Reading the binding surface of ribosome-binding factor A

What should a binder do with a phenylalanine that sits exposed on its target's surface? That is the puzzle posed by ribosome-binding factor A from Similichlamydia, a member of a protein family that helps the small ribosomal subunit mature. The structures and outcomes below are all computed: they give a model's opinion of the interface, and no laboratory has tested them.

The target chain, possibly one domain of the full protein, reads: MRRRKARLDSLLREVIGEVIRDRVADPRVSSFLTITEVDVSPDLRRARVGVSILGSQEEREVTLRTLQNMSKFVGTEAARLVTLRYFPSLQFFSDRRIEEAARLEELLRQANYTG
The binder is a 68-residue helical miniprotein, and its starting sequence reads: QPMTRADVLAAQLKAILRNNPDTPDANKELAEIIEEAKESGLLKEVVKQMSDDQLMELQRRILIHRLQ

Predicted complex (target, then binder):
Amino acid sequence: MRRRKARLDSLLREVIGEVIRDRVADPRVSSFLTITEVDVSPDLRRARVGVSILGSQEEREVTLRTLQNMSKFVGTEAARLVTLRYFPSLQFFSDRRIEEAARLEELLRQANYTG
Amino acid sequence: QPMTRADVLAAQLKAILRNNPDTPDANKELAEIIEEAKESGLLKEVVKQMSDDQLMELQRRILIHRLQ
Repeated sequence: MRRRKARLDSLLREVIGEVIRDRVADPRVSSFLTITEVDVSPDLRRARVGVSILGSQEEREVTLRTLQNMSKFVGTEAARLVTLRYFPSLQFFSDRRIEEAARLEELLRQANYTG
Repeated sequence: QPMTRADVLAAQLKAILRNNPDTPDANKELAEIIEEAKESGLLKEVVKQMSDDQLMELQRRILIHRLQ
């Protein structure tokens, strides 16, 4: 069960990323975007999709809103690339862990310099 | 096939990510290449050539550079 979920999460991360890069042309979606994770629910009906955007808070919010508004389109395109009878509904969220880690790394570096 | 400008920029980013340690100089160079891609209107074409793992590492190193 854990191996099947991990494979599905990884497959969907790859396919959703491909769809967004290749099939989404909306200029409100940031060009500098990456899919950080996919977490499919146990009943396979929903998936949380982590998105990292390097930009302002406003750019992040607009990108996420735009992706969520077209989540059915993204899901439909992704479903064509995989053989799934039922493609999960997608919920996008802002993944700020990369930014948080970078800030912590810099604070630790600064503490070493002054200490 | 001749390389486009976007191909060159993507190759430069990949080479730095592959070959260089996480240093201030390397991270500055990554940030400069991304700024050139933005100014040239090529960022989307450059990003399309990179994996999500490469993009995550790129974002991290650019953010570290900006905080320094």

The phenylalanine is the target's Phe32. In the starting design, the binder's Ile34, Leu58, Gln59 and Ile62 all pack on it. To one side lie the target's charged Arg13 and Arg21, faced by the binder's Asp53 and Asp52. To the other lies a helix carrying Ala102 and Glu105, met by the binder's Arg60, Ile64 and Leu67. Most of these binder residues belong to its last helix. This design is the first baseline, and each mutant is compared with the baseline of its moment.

What happens if two neighbors in that last helix change together, Gln59 to Asn and Arg60 to His? Gln59 hydrogen-bonds to Ser52 and to the backbone of Phe32 and Ser52, and packs on Phe32, Ser52 and Leu54. Arg60 packs on Ile98 and forms a salt bridge with Glu105. The pair is predicted to be severely damaging, so the baseline stands. The model finds no reliable placement for the mutant, so its new contacts can't be read. Asn is shorter than Gln and may not reach as far, but the two replacements can't be separated.

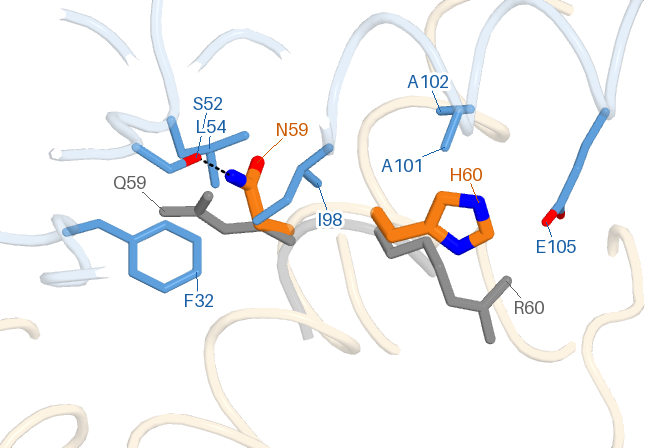
Gln59 to Asn and Arg60 to His, with the old side chains gray, the new ones orange and target residues including Phe32, Ser52, Leu54 and Glu105 blue. The close-ups each come from a single predicted structure, whose polar contacts are dashed; a bond that most other predictions lack is treated as absent in the text.

How much does the binder rely on the bulk of Leu63, which packs on the target's Leu54 and Glu99? Consider Leu63 to Ala. The predicted effect is negative, and the baseline is kept. Ala63 only grazes Leu54 and Ala102. Elsewhere Gln59 gains a hydrogen bond to Thr34 and Arg66 packs on Leu54, while Asp52 loses its hydrogen bonds to Thr34 and to the backbone of Ile35. The likely reason is lost nonpolar surface.

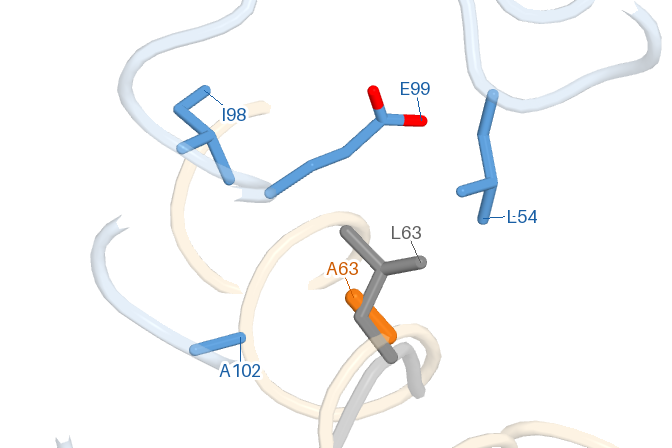
Leu63 to Ala, beside the target's Leu54, Ile98, Glu99 and Ala102.

Can the end of the chain take more hydrophobic residues? Here Arg66 becomes Phe and Gln68 becomes Met. Arg66 has only a slight contact with Leu54, and Gln68 an equally slight one with Glu106 and Arg109. This mutant is predicted to weaken binding, and the starting design remains the baseline. No trustworthy pose emerges, so the contacts offer no explanation.

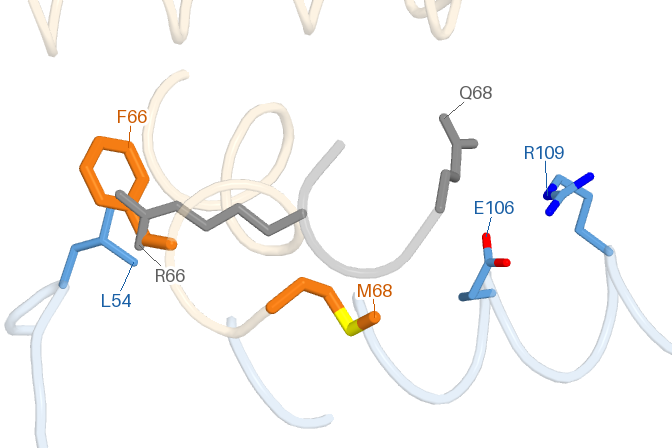
Arg66 to Phe and Gln68 to Met, laid onto the earlier design's pose near the target's Leu54, Glu106 and Arg109.

What if one greasy residue turns polar while another gains a ring? The replacements are Leu55 to Ser and Ile64 to Tyr. Leu55 packs on Thr34, and Ile64 packs on Ala102 and Glu105. Predicted affinity decreases, and neither change is kept. Ser55 still packs on Thr34 and adds a hydrogen bond to it, but Tyr64 now lies against Arg109 instead. Lys48 gains a salt bridge with the target's Asp22 and Gln59 a hydrogen bond to Thr34, while Asp52 loses its hydrogen bonds to Thr34 and its packing on Ile35. Tyr may simply be too large for the place Ile64 held, though the mutant doesn't isolate it.

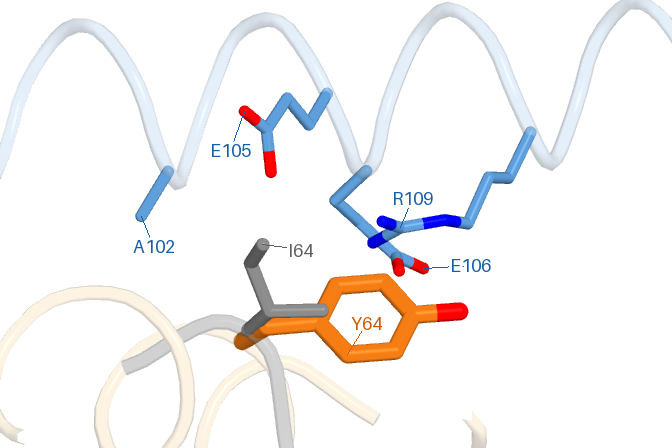
Ile64 to Tyr, near the target's Ala102, Glu105, Glu106 and Arg109.

Would a larger residue at 63 make up for a smaller one at 60? Leu63 becomes Phe as Arg60 becomes Ala. Leu63 packs on Leu54 and Glu99; Arg60 packs on Ile98 and pairs with Glu105. The combination is predicted to diminish binding, so the baseline doesn't move. Phe63 keeps both of the old contacts and adds Ile98, yet Ala60 hardly meets Ile98 and Ala102. Gln59 gains a hydrogen bond to Thr34, while Asp52 loses those to Thr34 and the backbone of Ile35. The missing salt bridge is a plausible cost, but the blame can't be divided.

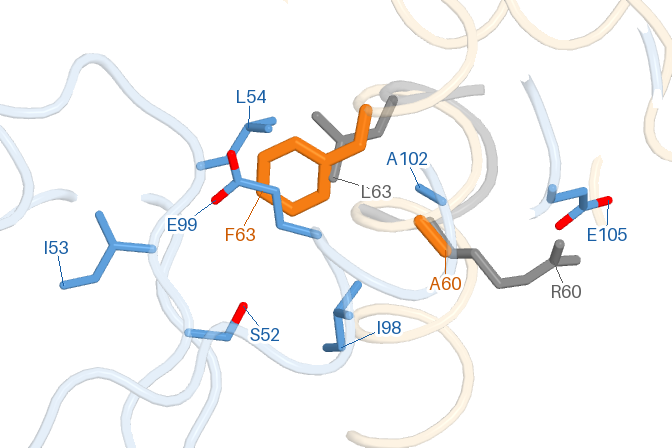
Leu63 to Phe and Arg60 to Ala, with the target's Leu54, Ile98, Glu99 and Glu105 among the residues drawn.

Lys48 packs on the target's Arg21, one positive residue against another. Does reversing its charge, Lys48 to Glu, help? The replacement is predicted to be highly damaging, and Lys48 stays. The model gives no dependable pose. The target's Asp22 sits right beside Arg21 in sequence, so a negative residue may be repelled there, but that is a guess the contacts can't confirm.

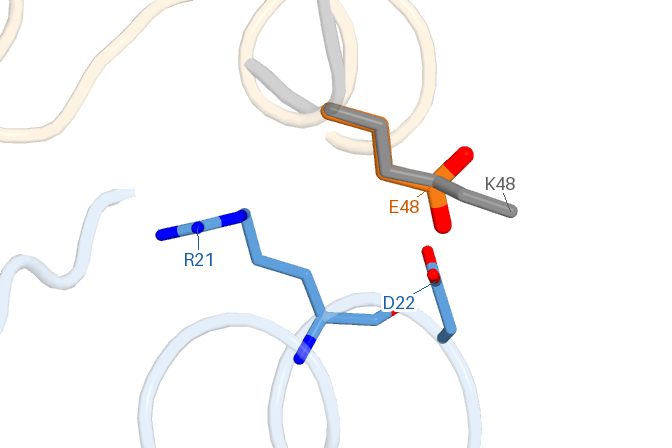
Lys48 to Glu, laid onto the earlier design's pose beside the target's Arg21 and Asp22.

How does the center of the last helix respond to polarity? Met56 becomes Gln and Leu63 becomes Asp. Met56 packs on Thr34, Thr36 and Ile98, and Leu63 on Leu54 and Glu99. Predicted affinity falls steeply, and the baseline is unchanged. Again there is no pose to rely on. A negative charge facing Leu54 and Glu99 looks like a poor match, though the mutant can't show which replacement matters more.

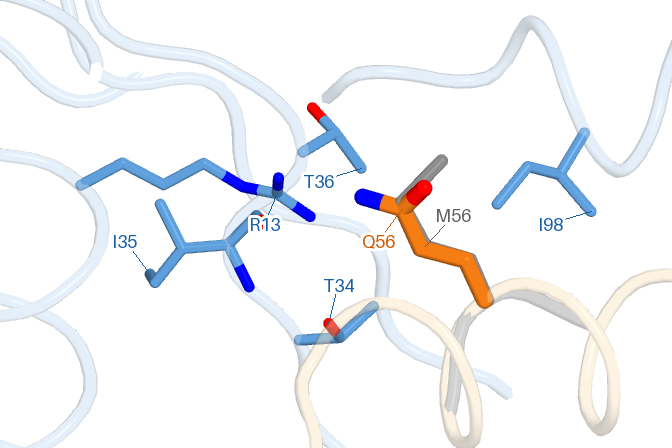
Met56 to Gln, laid onto the earlier design's pose near the target's Thr34, Thr36 and Ile98.

And if the charge at 63 is positive? Take Leu63 to Arg, again giving up a side chain that packs on Leu54 and Glu99. It is predicted to weaken binding, so Leu63 is retained. Arg63 does find partners: it hydrogen-bonds to the backbone of Ile53 and packs on Leu54, Ile98 and Glu99. But it also comes close to the target's own Arg60, and the binder's Gln59 loses its hydrogen bond to the backbone of Phe32. Repulsion between like charges is a reasonable suspect.

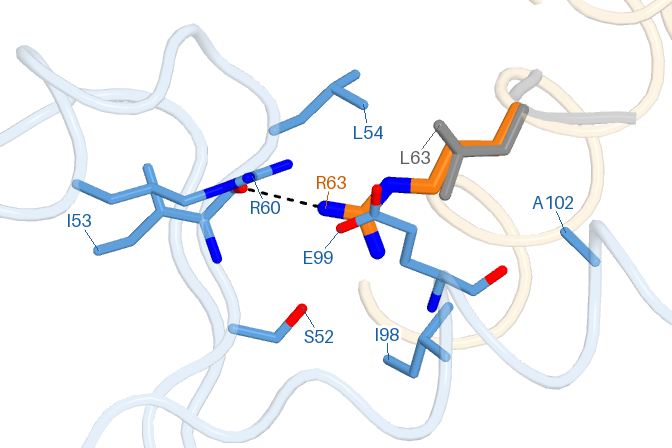
Leu63 to Arg, among target residues including Ile53, Leu54, Arg60 and Glu99.

Now Gln59 by itself: what does Gln59 to Asp do to the residue that hydrogen-bonds to Ser52 and the backbone of Phe32, and packs on Phe32, Ser52 and Leu54? The predicted effect is strongly negative, and Gln59 remains. The model can't place this mutant with confidence. Asp is both shorter and charged, and either trait could spoil a contact made largely with uncharged residues.

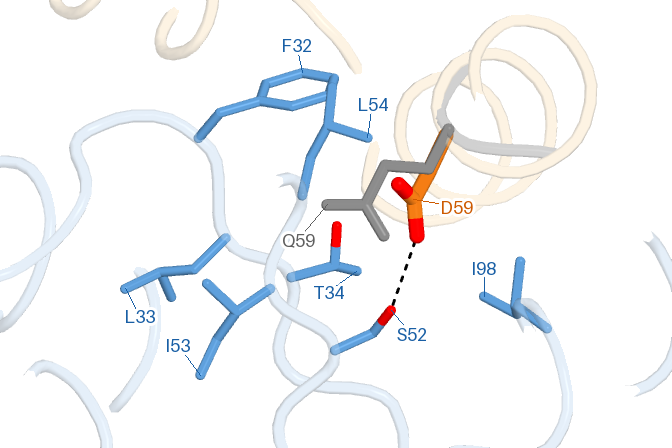
Gln59 to Asp, near the target's Phe32, Ser52, Leu54 and Ile98.

Asp52 appears well employed. It forms a salt bridge with Arg21, hydrogen-bonds to Thr34 through both side chain and backbone, hydrogen-bonds to the backbone of Ile35, and packs on Ile35. What is lost or gained by removing its charge, Asp52 to Asn? This mutant is predicted to boost binding by a large margin, and Asn52 enters the baseline. Its side chain hydrogen-bonds to Arg21 and to the backbone of Arg13 and Ile35, and still packs on Ile35. Met50 gains a backbone hydrogen bond to Arg21, Arg66 packs on Leu54, and Asp53 comes near the target's Glu14. Perhaps a neutral polar group suits this hydrogen-bonding spot better than a charged one.

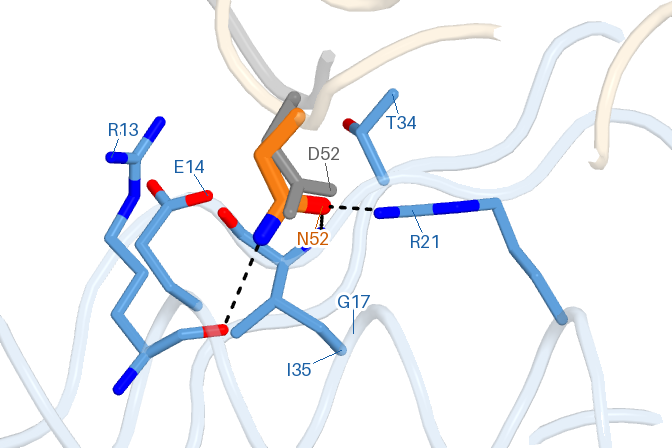
Asp52 to Asn, with the target's Arg13, Arg21, Thr34 and Ile35 among the residues drawn.

With Asn52 in place, does the exact shape of the greasy residues matter? Leu58 becomes Ile and Ile64 becomes Met. Leu58 packs on Phe32, and Ile64 on Ala102. The pair is predicted to be tolerated, with no real change, and isn't carried forward. Ile58 still covers Phe32, while Met64 touches both Ala102 and Glu105. Against that, Gln59 and Arg66 lose their packing on Leu54. Similar size and greasiness probably explain the tolerance.

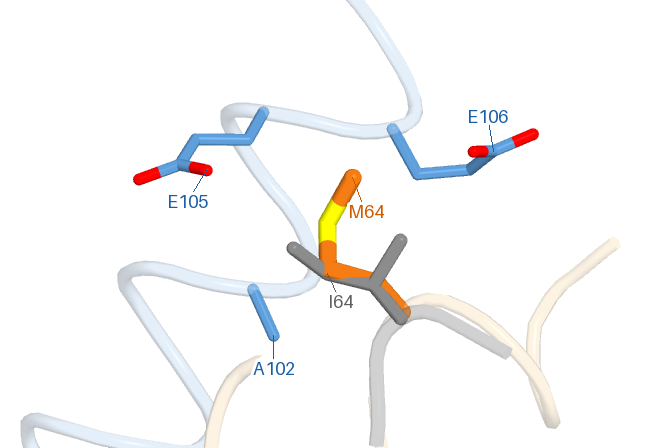
Ile64 to Met, near the target's Ala102, Glu105 and Glu106.

Must residue 59 be able to hydrogen-bond at all? Gln59 becomes Met, and Ile62 becomes Val. In this baseline Gln59 packs on Phe32, Ser52 and Leu54 and hydrogen-bonds to Ser52, while Ile62 packs on Leu54. Predicted affinity holds about level, and the baseline is kept. Met59 gives up the hydrogen bond but packs on Phe32, Leu33, Ser52, Ile53, Leu54 and Ile98; Val62 stays on Leu54. Wider nonpolar contact may offset the lost hydrogen bond.

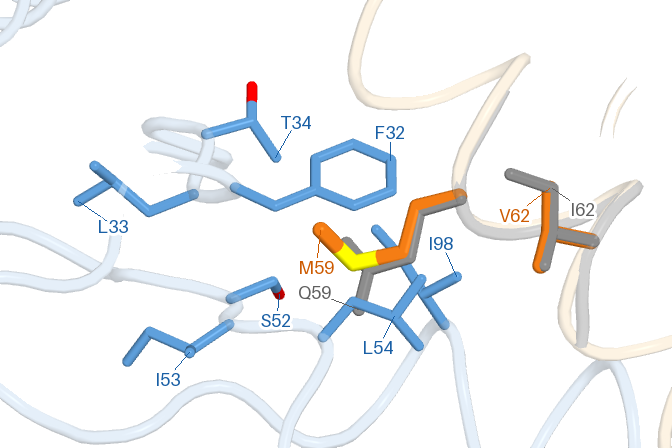
Gln59 to Met and Ile62 to Val, near target residues including Phe32, Ser52, Leu54 and Ile98.

Asp53 forms a salt bridge with the target's Arg13 but also lies near Glu14, a like charge. Is it better made neutral, Asp53 to Met? The replacement is predicted to be very damaging, and Asp53 stays. Met53 keeps no lasting contact with the target. The lost attraction to Arg13 is the simplest explanation.

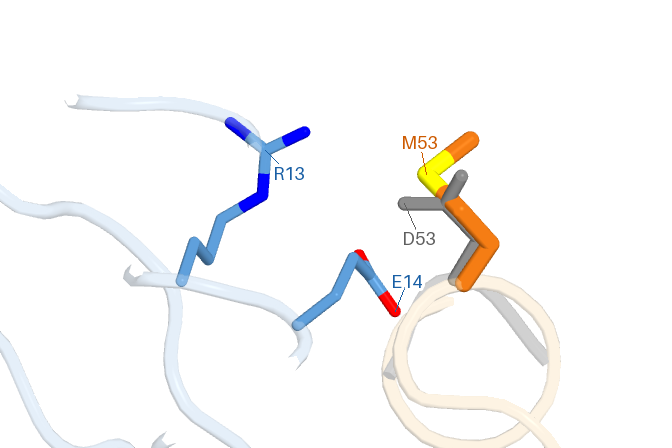
Asp53 to Met, beside the target's Arg13 and Glu14.

Does a negative residue at 48 fare differently on this baseline? Lys48 becomes Asp, together with Ile64 to Gln. Lys48 packs on Arg21, and Ile64 on Ala102. The mutant is predicted to weaken binding greatly, and neither replacement survives. Asp48 still packs on Arg21, but Gln64 has only a faint hold on Ala102 and Glu105. Leu55 leaves Arg21, Arg60 loses its salt bridge with Glu105, and the binder's Asp22 is no longer close to Glu105. A polar residue against Ala102 may be part of the problem, but the two effects are tangled.

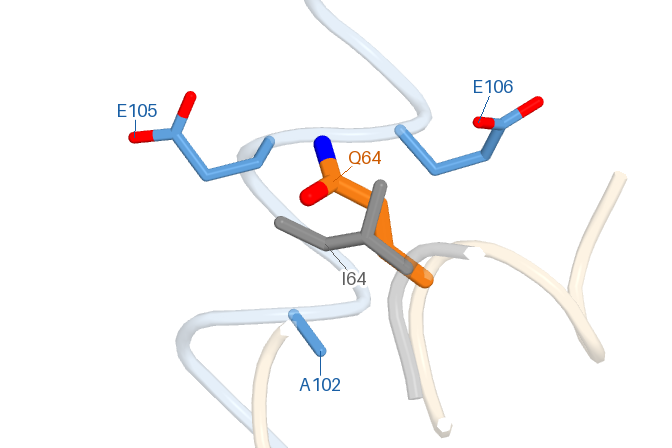
Ile64 to Gln, near the target's Ala102, Glu105 and Glu106.

Since Phe32 is aromatic, might the binder answer with rings of its own? Leu58 becomes Phe, and so does Ile64. Leu58 packs on Phe32, Ile64 on Ala102. The double replacement is predicted to be severely damaging, and the baseline holds. Phe58 does pack on Phe32, and Phe64 on Ala101 and Ala102. Yet Gln59 loses its packing on Phe32, Arg60 its salt bridge with Glu105, and the binder's Asp22 its nearness to Glu105. The added bulk may crowd the neighbors, from one site or both.

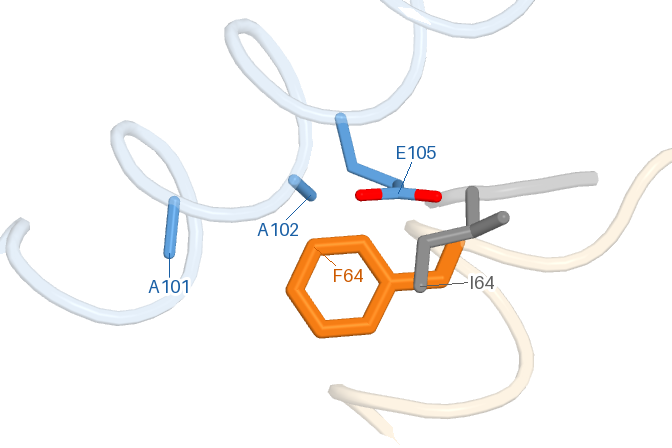
Ile64 to Phe, beside the target's Ala101, Ala102 and Glu105.

Arg66 packs on Leu54 in this baseline. Does that contact count for much when Arg66 becomes Met? Predicted binding is essentially unchanged, and Arg66 is kept. Met66 makes no stable contact with the target, which suggests that the arginine's packing contributes little.

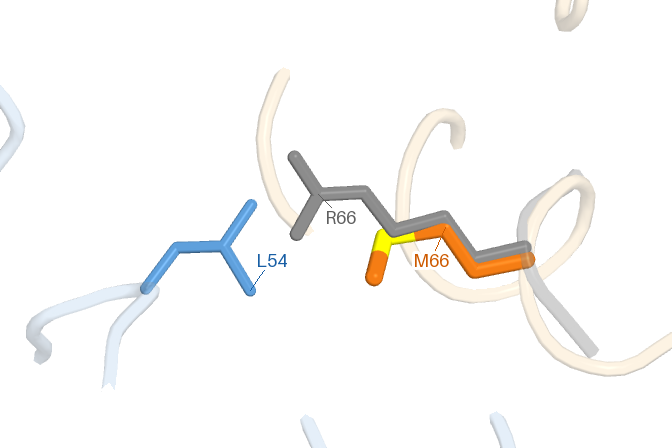
Arg66 to Met, near the target's Leu54.

Is a salt bridge at 60 worth more than a ring? Arg60, paired with Glu105, becomes Phe, while Ile64, packed on Ala102, becomes Val. The pair is predicted to be advantageous, and both Phe60 and Val64 join Asn52 in the baseline. Phe60 packs on Ala101, Ala102 and Glu105, and Val64 on Ala102 and Glu105. The ring's nonpolar surface against the alanines may outweigh the lost salt bridge, though Val64 could share the credit.

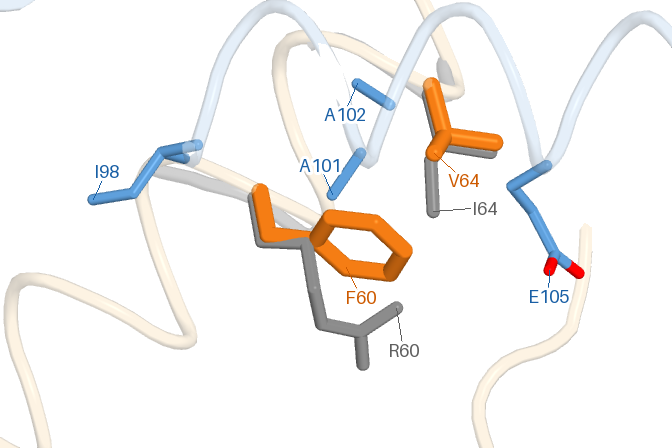
Arg60 to Phe and Ile64 to Val, near the target's Ile98, Ala101, Ala102 and Glu105.

How particular is Phe32 about its partner from the binder's second helix? Ile34 packs on it, and the replacement is Ile34 to Leu, equal in size but branched differently. It is predicted to weaken binding, so Ile34 remains. Leu34 still packs on Phe32, but Leu55 and Gln59 no longer do, and the binder's Asp22 moves away from Glu105. Arg66 gains a salt bridge with Glu106. The change of shape may disturb the packing around Phe32.

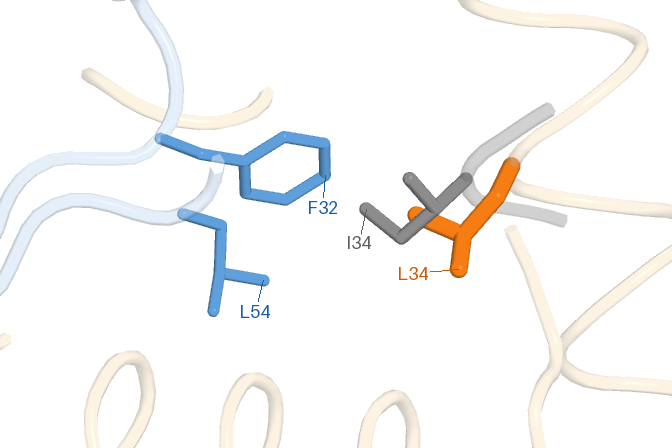
Ile34 to Leu, beside the target's Phe32 and Leu54.

What if bulk is added in a loop and removed from the last helix? Met50 becomes Phe and Met56 becomes Ala. Met50 makes only marginal contact with Arg21, while Met56 packs on Thr34, Thr36 and Ile98. The combination is predicted to strengthen binding, and both replacements are carried forward. Phe50 forms a backbone hydrogen bond to Arg21, Ala56 lightly touches Thr34 and Ile98, and Val47 loses its packing on Arg21. These contacts don't clearly explain the gain, nor do they show which replacement brings it.

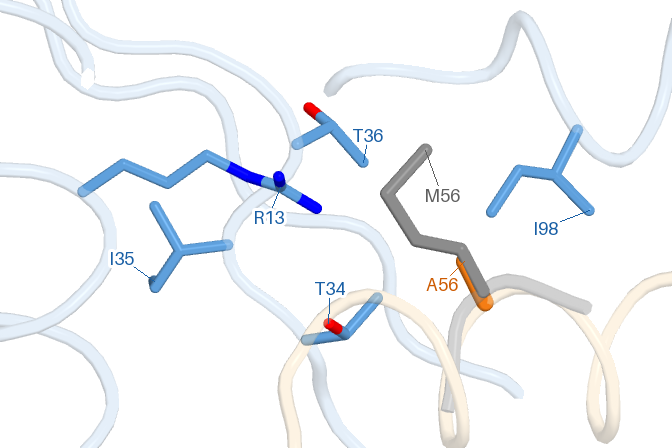
Met56 to Ala, near target residues including Thr34, Thr36 and Ile98.

That mutant is the overall best, predicted to bind far better than the starting design. It carries Phe50, Asn52, Ala56, Phe60 and Val64, and its sequence reads: QPMTRADVLAAQLKAILRNNPDTPDANKELAEIIEEAKESGLLKEVVKQFSNDQLAELQFRILVHRLQ

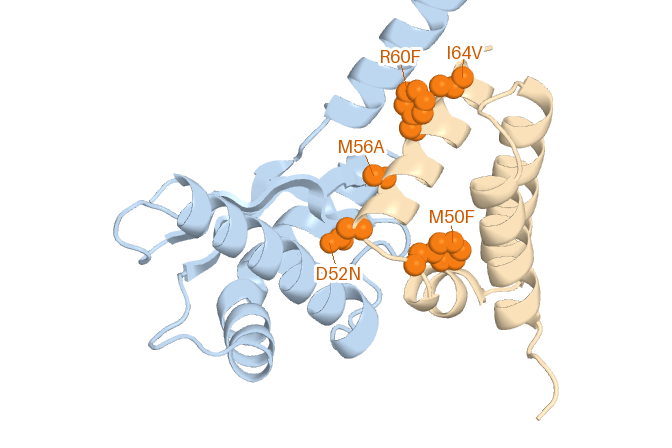
The whole final complex, with the target pale blue, the binder pale orange and the side chains that differ from the start shown as orange spheres.

So what does this target want from a binder? Around Phe32 and Leu54, the predictions favor a close nonpolar cover. Leu63 is the clearest case: Ala and Arg each weaken predicted binding on their own, and mutants containing Phe or Asp there also do worse. Ile34 is preferred to Leu. At 58, Leu or Ile appears acceptable, while Phe is doubtful, having been tried only alongside Phe64. Position 59 seems to need a long, uncharged side chain: Gln serves, Met is tolerated in company with Val62, and Asp is severely damaging.

On the arginine side, the predictions favor Asn at 52, which can hydrogen-bond without a charge, and Asp at 53, facing Arg13. Opposite charges are therefore no universal recipe here. Lys48 is best left alone, since Glu is very damaging and Asp fails in combination.

Along the helix with Ala101, Ala102 and Glu105, Phe at 60 with a compact Val at 64 is the favored pair, though their shares are unknown. Met64 is tolerated with Ile58, while mutants with Tyr, Phe or Gln at 64 all do worse, each with a second replacement present. Met56 isn't essential, because Ala is accepted there alongside Phe50, and Arg66 can become Met at little predicted cost. The things to avoid, on these predictions, are charge at 59 and 63, lost bulk at 63, and the removal of Asp53.